What is the target? It is the purine-binding chemotaxis protein CheW from Oryzihumus, possibly just one domain of it. CheW proteins are adaptors that link chemoreceptors to the kinase CheA in bacterial chemotaxis. The binder is a minibinder of 72 residues.

Every structure and every outcome described here is a computer prediction; nothing has been measured in a laboratory.

The target's sequence: MNGTRQLSSFTVDDGLFGLDVEHVQEVIRTPRITPVPLAPPAVLGLANLRGQVVTVLDLRTRLGLEPRPGPGAVTVVVRHEGEVVGLVADAPGDVFEVDEDQQDPPPEALTGPPADLISGTCRLPDRLLLVLDVEQAVRVTAPA

The binder's starting sequence: QESLVSFLKKQMKKIFSPDSSDENLNVREVEDDDGNKVVVVFEIKKNGKVVKEIVAVIDGDGDITAYEKKEN

Predicted starting complex, target first:
Amino acid sequence: MNGTRQLSSFTVDDGLFGLDVEHVQEVIRTPRITPVPLAPPAVLGLANLRGQVVTVLDLRTRLGLEPRPGPGAVTVVVRHEGEVVGLVADAPGDVFEVDEDQQDPPPEALTGPPADLISGTCRLPDRLLLVLDVEQAVRVTAPA
Amino acid sequence: QESLVSFLKKQMKKIFSPDSSDENLNVREVEDDDGNKVVVVFEIKKNGKVVKEIVAVIDGDGDITAYEKKEN
Repeated sequence: MNGTRQLSSFTVDDGLFGLDVEHVQEVIRTPRITPVPLAPPAVLGLANLRGQVVTVLDLRTRLGLEPRPGPGAVTVVVRHEGEVVGLVADAPGDVFEVDEDQQDPPPEALTGPPADLISGTCRLPDRLLLVLDVEQAVRVTAPA
Repeated sequence: QESLVSFLKKQMKKIFSPDSSDENLNVREVEDDDGNKVVVVFEIKKNGKVVKEIVAVIDGDGDITAYEKKEN
């Protein structure tokens, strides 16, 4: 069995996060986002991406981190089960190729909002990459 | 081929009815004051009466606006 997987990575604060590249349609500079009144806190709004309207979520808010002025510089366009959603992050990262012996369960100490979003970890030479649960990452609200 | 309005309807539903609860959701097309057809409306109801509307509009250039419209 080839346990190799490719992860598209991106950062929020000092954290490195990733999704399987098969779920990443593209990584772009954050587009103009139209705020939607009364939307859940993580919803930055709507964007028209070349004739496709997508909901844009703030990954910082989904992770329960302190708010910052303005959206992050990059938007990771995620596709999953017919849905397309933008996730705003601070910066793009590299694409990593990892194998099974680099992959672990989510950290046991991880609690709160980040715990709901993290499906696993990958050990890289000098840091951990936190793998997002794509199904949770595209939801407009965190689980209760 | 899916239209911009169809995309907009889907996204408004995702934002306001993520668990498929539609009791307070009414998505419709309307005509704006200038006669342009494009609007998706999400109605918030209390006791069967509309008390707030969230309106999203896509214009001919593909630009999106969204605003709250309160029933008086």

What does the site look like? It is mostly greasy. One side is a target loop running from Arg32 to Pro40, with Val36, Pro37, Leu38 and Ala39 exposed. Beside it lie target strands carrying Leu46, Asn48, Val53, Val54 and Thr55. Glu83 adds a negative charge, and Val140 lies near it.

How does the starting binder sit there? Helix 1 does most of the work. Its Leu4 rests on target Gly51, Phe7 on Gln52 and Val53, Met12 on Val36, and Phe16 on Val36, Leu38 and Ala39. Ile15 fills the space between Ala39, Val43, Leu46 and Thr55. Gln11 hydrogen-bonds to Thr55, and Lys14 forms a salt bridge with Glu83. Strand 3 offers Ile54 to Pro37 and Leu38. Strand 4 adds Ile64, whose backbone hydrogen-bonds to Thr34, and Gly62, whose backbone hydrogen-bonds to Asn48.

## Strands 3 and 4 near the proline loop

Tag the variant with Ile54→Ala, Ile58→Trp and Ala66→Leu: better, worse or tie?

Worse, and by a wide margin in the predictions, so the starting design remains the current lead. Ile54 touches target Pro37 and Leu38; Ala54 keeps only Pro37. Ile58 barely meets Val53, and Trp58 finds no steady partner at all. Leu66 does gain, reaching Thr34 as well as Val36, but binder Ile15 lets go of Leu46. Alanine's smaller size probably explains the lost reach to Leu38, though the three swaps can't be judged separately.

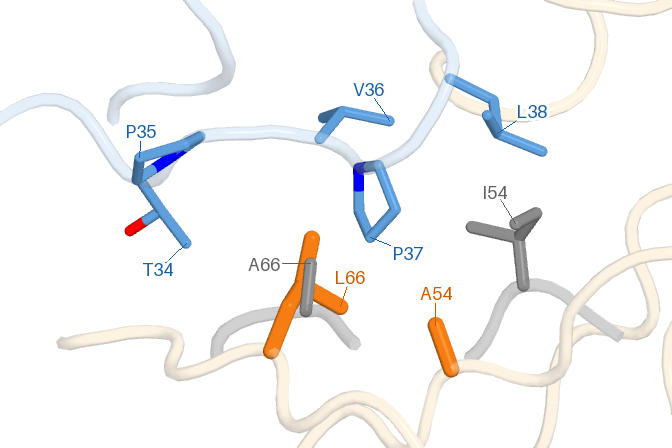
Close-up of Ala66→Leu and Ile54→Ala beside target residues Thr34, Val36, Pro37 and Leu38, with the old side chain gray, the new one orange and the target blue. Only one of the repeated predictions is pictured each time, with dashes for its possible hydrogen bonds; the description keeps to bonds found in a majority of the models.

## Two helix positions, two strand positions

Should Lys14→Phe, Ile15→Leu, Ile54→Thr and Glu68→Gln together be considered a gain-of-binding variant?

No, it is predicted to lose binding heavily, and the lead stays put. The model gives no trustworthy placement for this variant, so its new contacts can't be read. What is at stake is clear from the lead: Lys14 pairs with target Glu83, Ile15 fills the pocket by Val43, and Ile54 and Glu68 both rest on Pro37. Phenylalanine has no charge to offer Glu83, which is likely one cost among several.

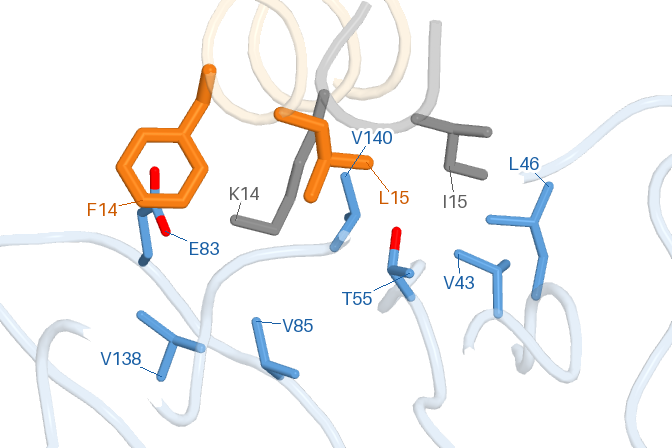
Close-up of Ile15→Leu and Lys14→Phe, laid onto the earlier design's pose, near target residues Val43, Leu46, Thr55, Glu83 and Val140.

## Along the helix, plus Ile64

Is there any binding benefit from Leu4→Ile, Gln11→Leu, Phe16→Asp and Ile64→Val?

None is predicted; the set is a severe liability, and the lead is unchanged. Again no dependable pose emerges. In the lead, Phe16 lies against target Val36, Leu38 and Ala39, while the Gln11 side chain hydrogen-bonds to Thr55. Putting a charged aspartate where Phe16 meets greasy residues is a plausible reason for the loss, but leucine at 11 also gives up a polar group, and nothing here separates the two.

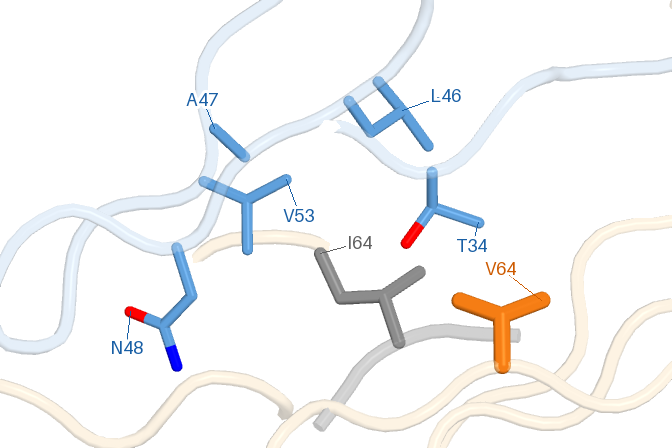
Close-up of Ile64→Val, laid onto the earlier design's pose, near target residues Thr34, Leu46, Ala47, Asn48 and Val53.

## A new base, a new thioether, a new ring

Would the variant with Lys14→Arg, Ile64→Met and Glu68→Tyr bind the target weaker than the current lead, or stronger?

Probably neither; the two are predicted to be roughly equal, and the lead is kept. Arg14 still makes the salt bridge with target Glu83 and still touches Val140. Met64 repeats every contact of Ile64, including the backbone hydrogen bond to Thr34. Tyr68 adds Leu38 to the Pro37 contact that Glu68 had. Against that, Ile15 drops Leu46 and Ala66 drops Val36. Arginine keeps lysine's positive charge, which probably helps this set hold its ground.

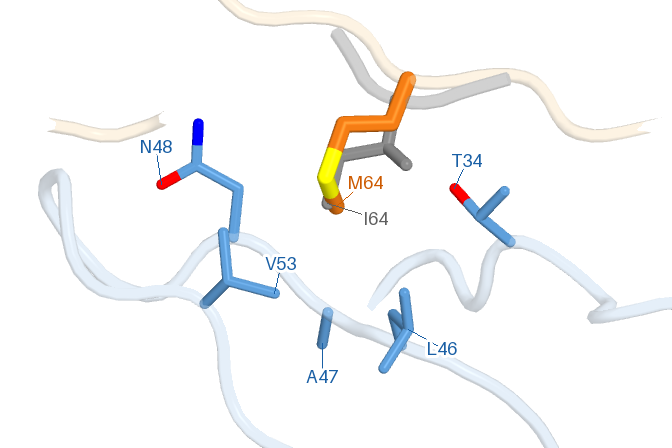
Close-up of Ile64→Met near target residues Thr34, Leu46, Ala47, Asn48 and Val53.

## Methionine at 64 in other company

Tag the variant with Phe7→Tyr, Leu8→Lys and Ile64→Met: better, worse or tie?

Worse, by a large predicted margin, so the lead carries on. No reliable pose comes out, and the new contacts are unknown. In the lead, Phe7 covers target Gln52 and Val53, while Leu8 only grazes Leu46 and Val53. The same methionine was tolerated in the previous variant, so suspicion falls more on the other two swaps. A charged lysine facing those greasy residues may be poorly suited, though this remains an inference.

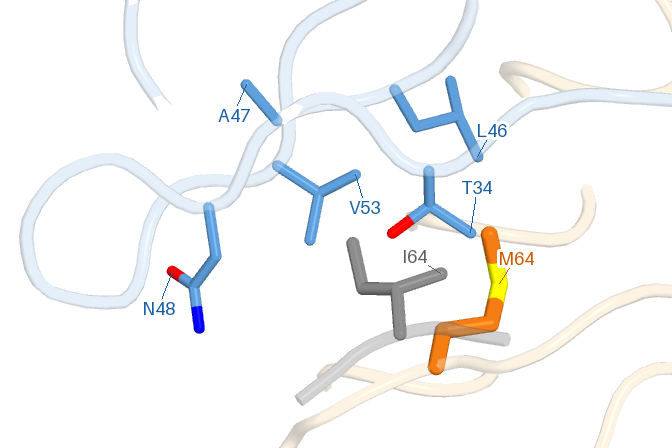
Close-up of Ile64→Met near target residues Thr34, Leu46, Ala47, Asn48 and Val53.

## Four swaps along strand 4

Should Asp63→Gln, Ile64→Asn, Ala66→Pro and Glu68→Arg be considered a gain-of-binding variant?

No, a heavy loss of binding is predicted, and the lead does not change. The variant can't be placed with confidence. Asp63 has no steady contact to lose, but Ile64 touches target residues from Thr34 to Val53, Ala66 touches Val36 and Glu68 touches Pro37. Proline lacks the backbone hydrogen that strands use for pairing, so Pro66 may well disturb strand 4, yet the polar Asn64 is an equally open suspect.

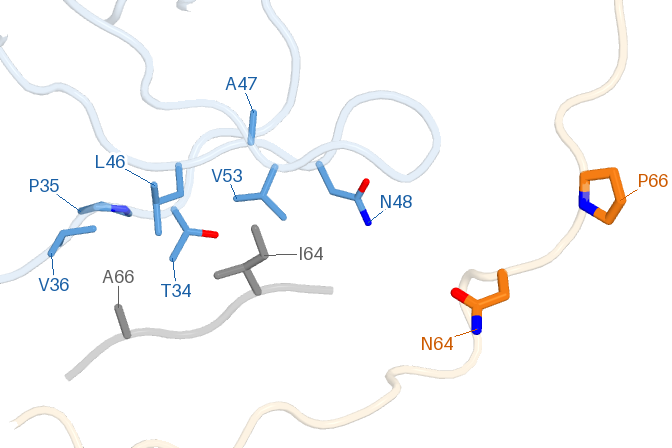
Close-up of Ile64→Asn and Ala66→Pro, laid onto the earlier design's pose, near target residues Thr34, Val36, Leu46, Asn48 and Val53.

## The lower half of the helix

Any binding benefit from Leu8→Lys, Met12→His, Phe16→Trp and Asp19→Ser?

None is predicted. It looks like a serious liability, and the lead holds. No settled pose is available to show where the new side chains go. Met12 normally meets target Val36, and Phe16 meets Val36, Leu38 and Ala39; Asp19 touches nothing steadily. Trp16 stays aromatic but is bulkier, so lack of room is one possible cause, alongside the more polar residues at 8 and 12.

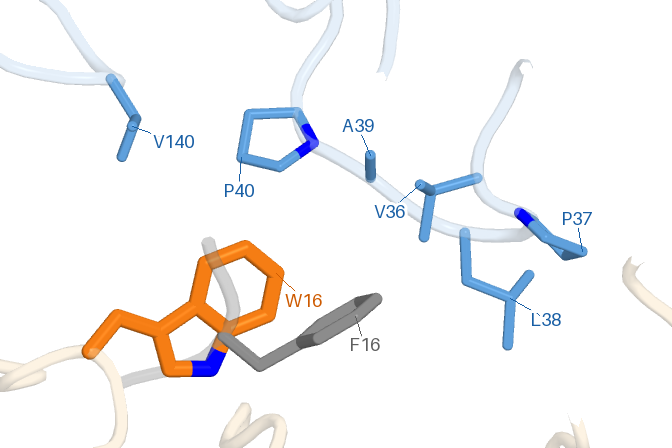
Close-up of Phe16→Trp, laid onto the earlier design's pose, near target residues Val36, Leu38, Ala39, Pro40 and Val140.

## Glycine 62 and its surroundings

Would the variant with Leu8→Phe, Ile54→Ala, Gly62→Leu and Glu68→Met bind the target weaker than the current lead, or stronger?

Weaker, most likely, and by a lot in the predictions; the lead remains. Phe8 makes a firmer contact with target Leu46, but the rest thins out. Ala54 barely reaches Pro37, Met68 finds nothing steady, and Leu62 only grazes Asn48, without the backbone hydrogen bond that Gly62 makes there. Ile15 also gives up Val43 and Leu46. The smaller alanine probably accounts for the weakened contact at 54, but the total can't be divided among the swaps.

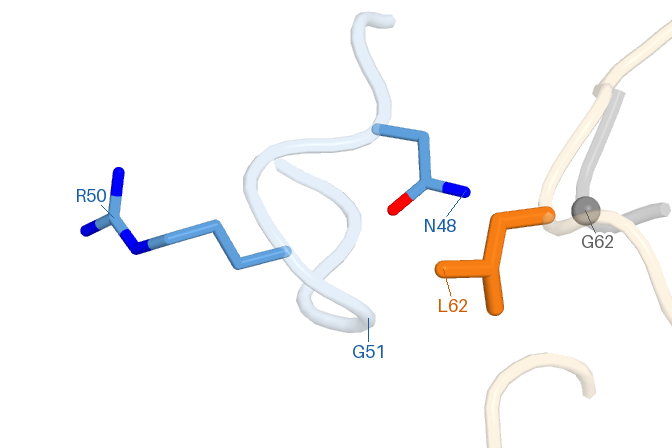
Close-up of Gly62→Leu near target residues Asn48, Arg50 and Gly51.

## Three helix swaps and a longer side chain at 66

Tag the variant with Leu4→Gln, Lys14→Thr, Ile15→Val and Ala66→Met: better, worse or tie?

Worse, plainly so in the predictions, though not as drastically as some earlier variants. The lead stays. Gln4 still rests on target Gly51, and Met66 gains Thr34 and Leu46. But Thr14 keeps only Val140, and Val15 keeps only Ala39 of Ile15's four partners. Threonine is uncharged and can't form a salt bridge with Glu83; that, with valine's smaller size, probably outweighs the gains.

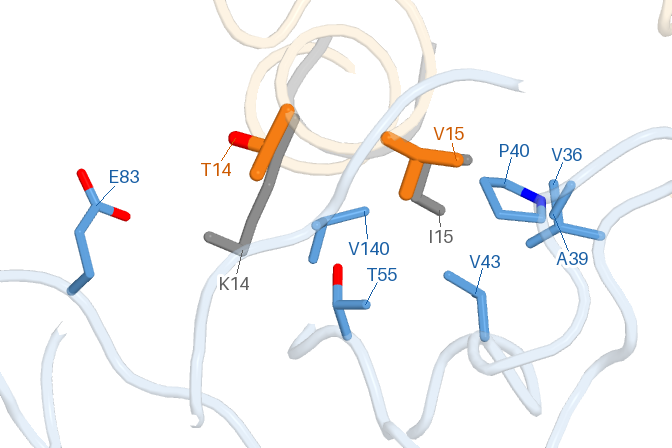
Close-up of Ile15→Val and Lys14→Thr near target residues Ala39, Val43, Thr55, Glu83 and Val140.

## Charge moved around

Should Lys14→Leu, Gly62→Lys and Tyr67→Asp be considered a gain-of-binding variant?

No, it is predicted to lose binding by a wide margin, so the lead is untouched. The pose is too uncertain to interpret. From the lead we know that Lys14 pairs with target Glu83, that the backbone of Gly62 hydrogen-bonds to Asn48, and that Tyr67 barely brushes Pro37. Leucine carries no charge for Glu83, a likely part of the cost, but the swap at Gly62 could matter as much.

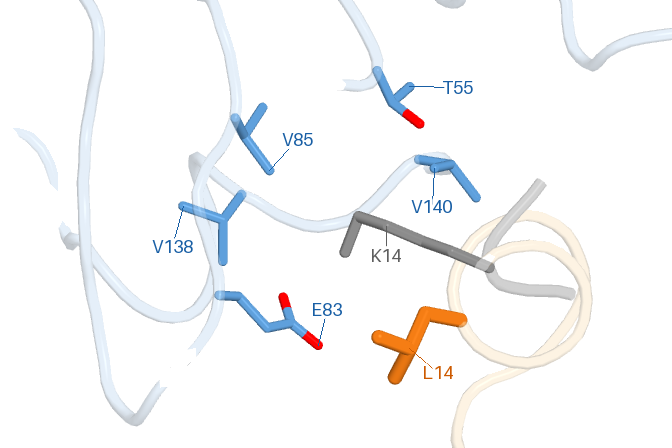
Close-up of Lys14→Leu, laid onto the earlier design's pose, near target residues Thr55, Glu83, Val85, Val138 and Val140.

## Arginine at 14, aspartate at 64

Any binding benefit from Lys14→Arg, Asp63→Ser and Ile64→Asp?

None is predicted; the variant is a large liability, and the lead is retained. Here the binder settles in a different pose. Arg14 still makes its salt bridge with target Glu83, so that pairing alone doesn't rescue the design. Asp64 ends up just grazing Ile28 and Arg29, far short of the contacts Ile64 had with Thr34, Leu46, Ala47, Asn48 and Val53. A charged side chain is probably a poor replacement in that greasy spot.

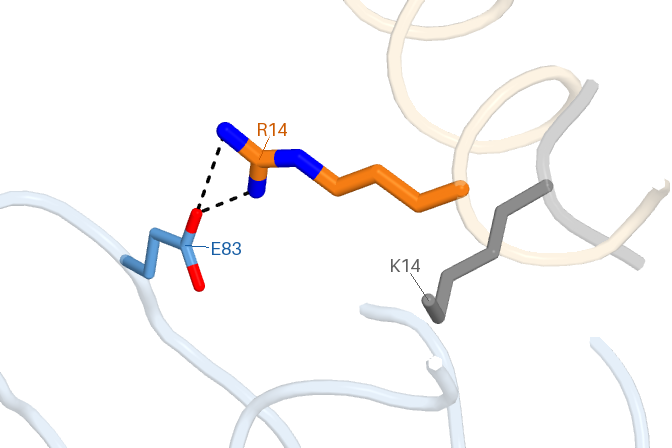
Close-up of Lys14→Arg near target residue Glu83, with the old binder laid onto the new pose.

## New side chains at 7 and 11

Would the variant with Phe7→Asn, Gln11→Tyr and Ile58→Leu bind the target weaker than the current lead, or stronger?

Weaker, most likely, with a large predicted drop, so the lead stands. Asn7 hydrogen-bonds to the backbone of target Val53 but no longer covers Gln52. Tyr11 swaps both hydrogen bonds at Thr55 for one to the backbone of Val84, and loses Leu46. Leu58 touches nothing steadily. Tyrosine is much larger than glutamine, which may be why the neighborhood rearranges: Ile15 and Ile64 both lose Leu46 too.

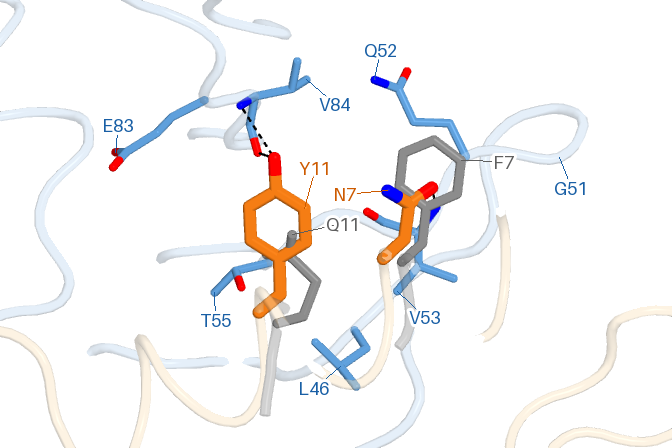
Close-up of Gln11→Tyr and Phe7→Asn near target residues Leu46, Gln52, Val53, Thr55 and Val84.

## Proline in the helix

Tag the variant with Ile15→Pro, Ile54→Glu and Thr65→Leu: better, worse or tie?

Worse, and far worse by prediction; the lead is kept. No believable pose is returned. Ile15 is the lead's link to target Ala39, Val43, Leu46 and Thr55, and Ile54 rests on Pro37 and Leu38, while Thr65 barely meets Thr34. Proline tends to break helices, so Pro15 is a reasonable suspect, though a charged glutamate facing Leu38 could also hurt.

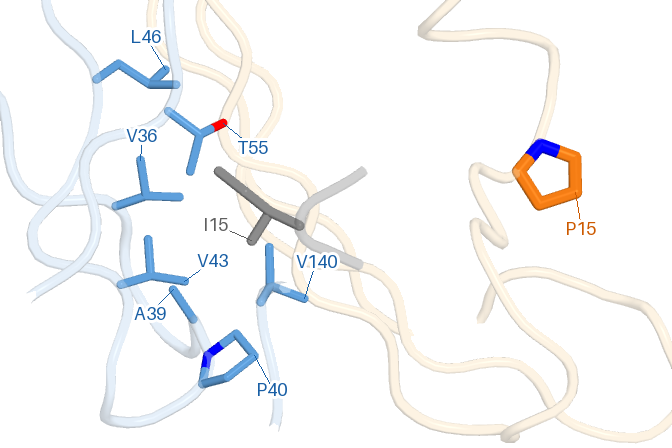
Close-up of Ile15→Pro, laid onto the earlier design's pose, near target residues Ala39, Val43, Leu46, Thr55 and Val140.

## Tyrosine at 7, alanine at 12

Should Phe7→Tyr, Met12→Ala, Pro18→Met and Gly62→Ala be considered a gain-of-binding variant?

No, a large loss of binding is predicted, and the lead doesn't move. The new arrangement can't be read with any certainty. In the lead, Phe7 covers target Gln52 and Val53, Met12 reaches Val36, and Pro18 has no steady contact. Alanine is much shorter than methionine and probably can't cover Val36 as well, but the other swaps cloud the verdict.

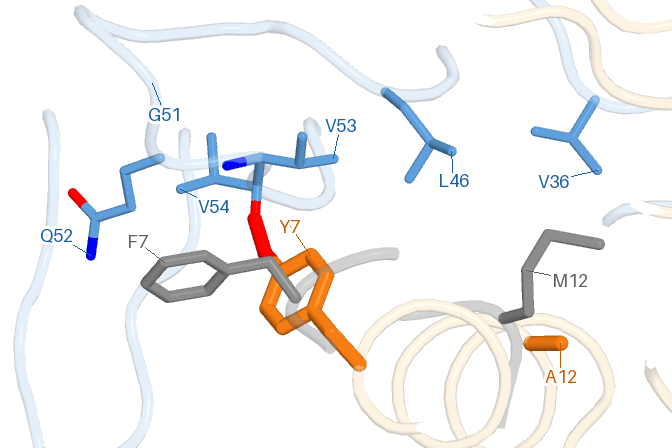
Close-up of Phe7→Tyr and Met12→Ala near target residues Val36, Gly51, Gln52 and Val53.

## Four greasy positions on one helix

Any binding benefit from Leu4→Phe, Leu8→Phe, Ile15→Gln and Phe16→Leu?

None is predicted, and the liability is large. The lead is unchanged. Once more the model commits to no pose. Ile15 and Phe16 together cover target Val36, Leu38, Ala39, Val43, Leu46 and Thr55 in the lead. A polar glutamine is likely an awkward fit among so many nonpolar neighbors, while Leu16 gives up the aromatic ring; which matters more is unknown.

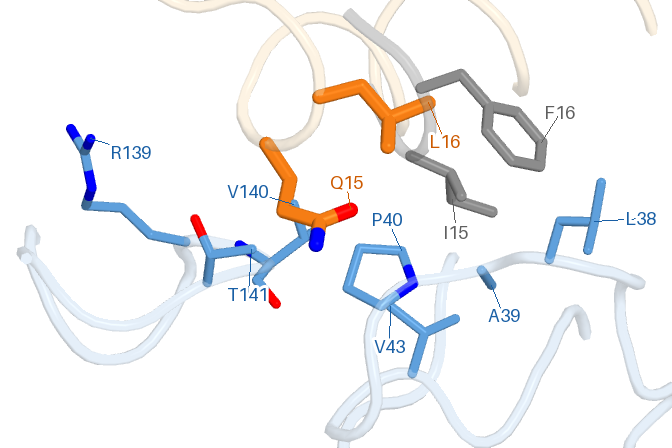
Close-up of Ile15→Gln and Phe16→Leu, laid onto the earlier design's pose, near target residues Leu38, Ala39, Val43 and Val140.

## A shorter amide at 11

Would the variant with Gln11→Asn, Ser20→Pro and Tyr67→Asn bind the target weaker than the current lead, or stronger?

Stronger, most likely: the prediction is a plain improvement, and this variant becomes the current lead. Asn11 still hydrogen-bonds to target Thr55, side chain and backbone, and adds one to the backbone of Val53, though it packs less on Leu46 and Val53. Pro20 touches nothing steadily, and Asn67 barely meets Pro37, just as Tyr67 did. Binder Ile44 and Lys52 now reach Leu38. Keeping an amide at 11 probably helps, but the three swaps arrive together and share any credit.

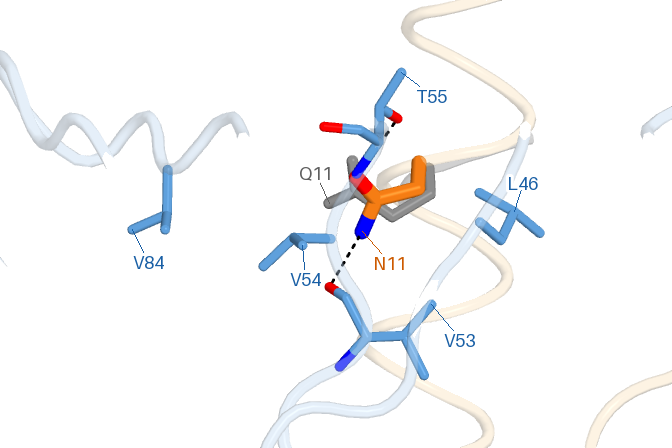
Close-up of Gln11→Asn near target residues Leu46, Val53, Val54, Thr55 and Val84.

## Building on Asn11

Tag the variant that adds Met12→Ile, Lys14→Arg, Thr65→Arg and Asn67→Leu to the new lead: better, worse or tie?

Worse, by a wide predicted margin, so the lead with Asn11 remains. Ile12 holds target Val36 and gains Leu46, and Asn11 picks up Leu46 and Val53. Arg14, however, touches Glu83 without the salt bridge Lys14 made, and loses a hydrogen bond to the backbone of Val84. Arg65 and Leu67 still only graze Thr34 and Pro37. The lost salt bridge is probably part of the answer, but the contacts don't fully explain so large a drop.

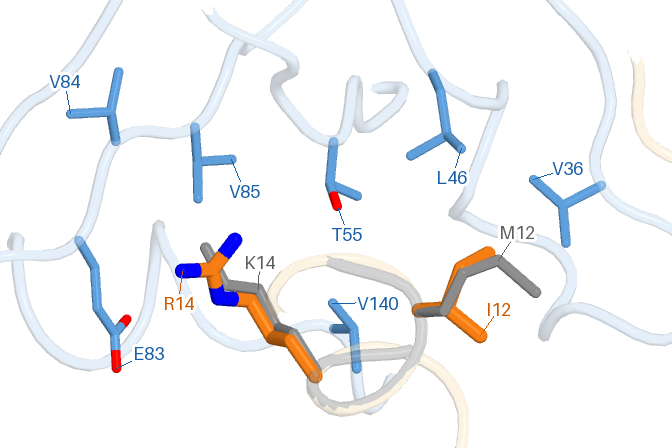
Close-up of Lys14→Arg and Met12→Ile near target residues Val36, Leu46, Glu83, Val84 and Val140.

## Glutamine at 7, with three outlying swaps

Should Ser3→Arg, Phe7→Gln, Lys10→Arg and Glu71→Pro be considered a gain-of-binding variant?

Yes, it is predicted to gain binding, a plain step up, and it replaces the current lead. Gln7 gives up Phe7's packing on target Gly51 and Gln52, but its side chain hydrogen-bonds to the backbone of Gly51 and Val53 while still resting on Val53. Asn11 also gains contact with Leu46 and Val53. Arg3, Arg10 and Pro71 have no steady partners. Glutamine can hydrogen-bond where phenylalanine's side chain can't, a likely reason for the gain, though no variant isolates it.

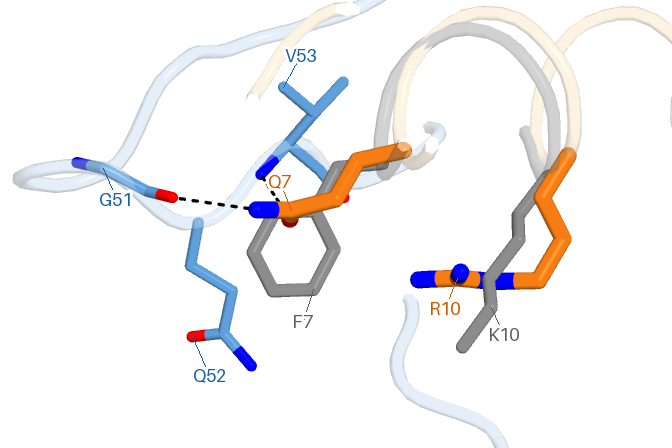
Close-up of Phe7→Gln and Lys10→Arg near target residues Gly51, Gln52 and Val53.

## Where the design ends up

Which design is best overall? The last one, with Arg3, Gln7, Arg10, Asn11, Pro20, Asn67 and Pro71. It is predicted to bind far better than the starting design, and its modelled interface is a confident one.

The final sequence: QERLVSQLKRNMKKIFSPDPSDENLNVREVEDDDGNKVVVVFEIKKNGKVVKEIVAVIDGDGDITANEKKPN

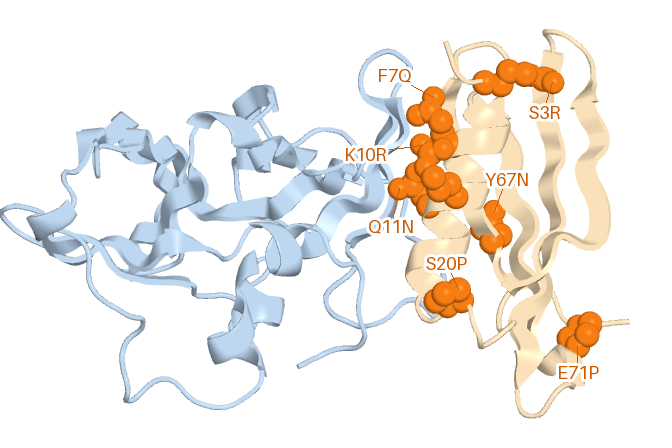
The whole final complex, with the target pale blue, the binder pale orange, and the side chains that differ from the start shown as orange spheres.

## What this target wants from a binder

Which positions carry the interface? Mostly one face of helix 1, helped by strands 3 and 4. The predictions favor greasy side chains against the target's Val36 to Val43 stretch: Met12, Ile15 and Phe16 all survive to the end. Every variant that changes 15 or 16 does worse, even with other nonpolar residues, so shape seems to count as well as greasiness. Those swaps always came in company, so the evidence is suggestive.

Where does polarity help? At 7 and 11, beside the exposed backbone of target Gly51, Val53 and Thr55. The predictions favor Gln7 and Asn11, yet Asn7 sits in a much weaker variant, so polarity alone is no guarantee. Leucine and tyrosine at 11 also appear only in losing sets.

What about charge? Lysine at 14 suits target Glu83. Arginine there is tolerated once and fails twice in other company, while the uncharged replacements all sit in losing variants.

And the strands? The predictions favor keeping Ile54 against Pro37, Gly62 beside Asn48, and Ile64 near Thr34 and Val53. Methionine at 64 breaks even once; polar or charged residues there come only with large losses.

What is best avoided? Charged or strongly polar side chains facing the greasy loop, small replacements for Ile54, and proline within helix 1 or strand 4. Prolines in the binder's loops, at 20 and 71, do appear in the improved designs, but neither touches the target, and their own contribution remains unknown.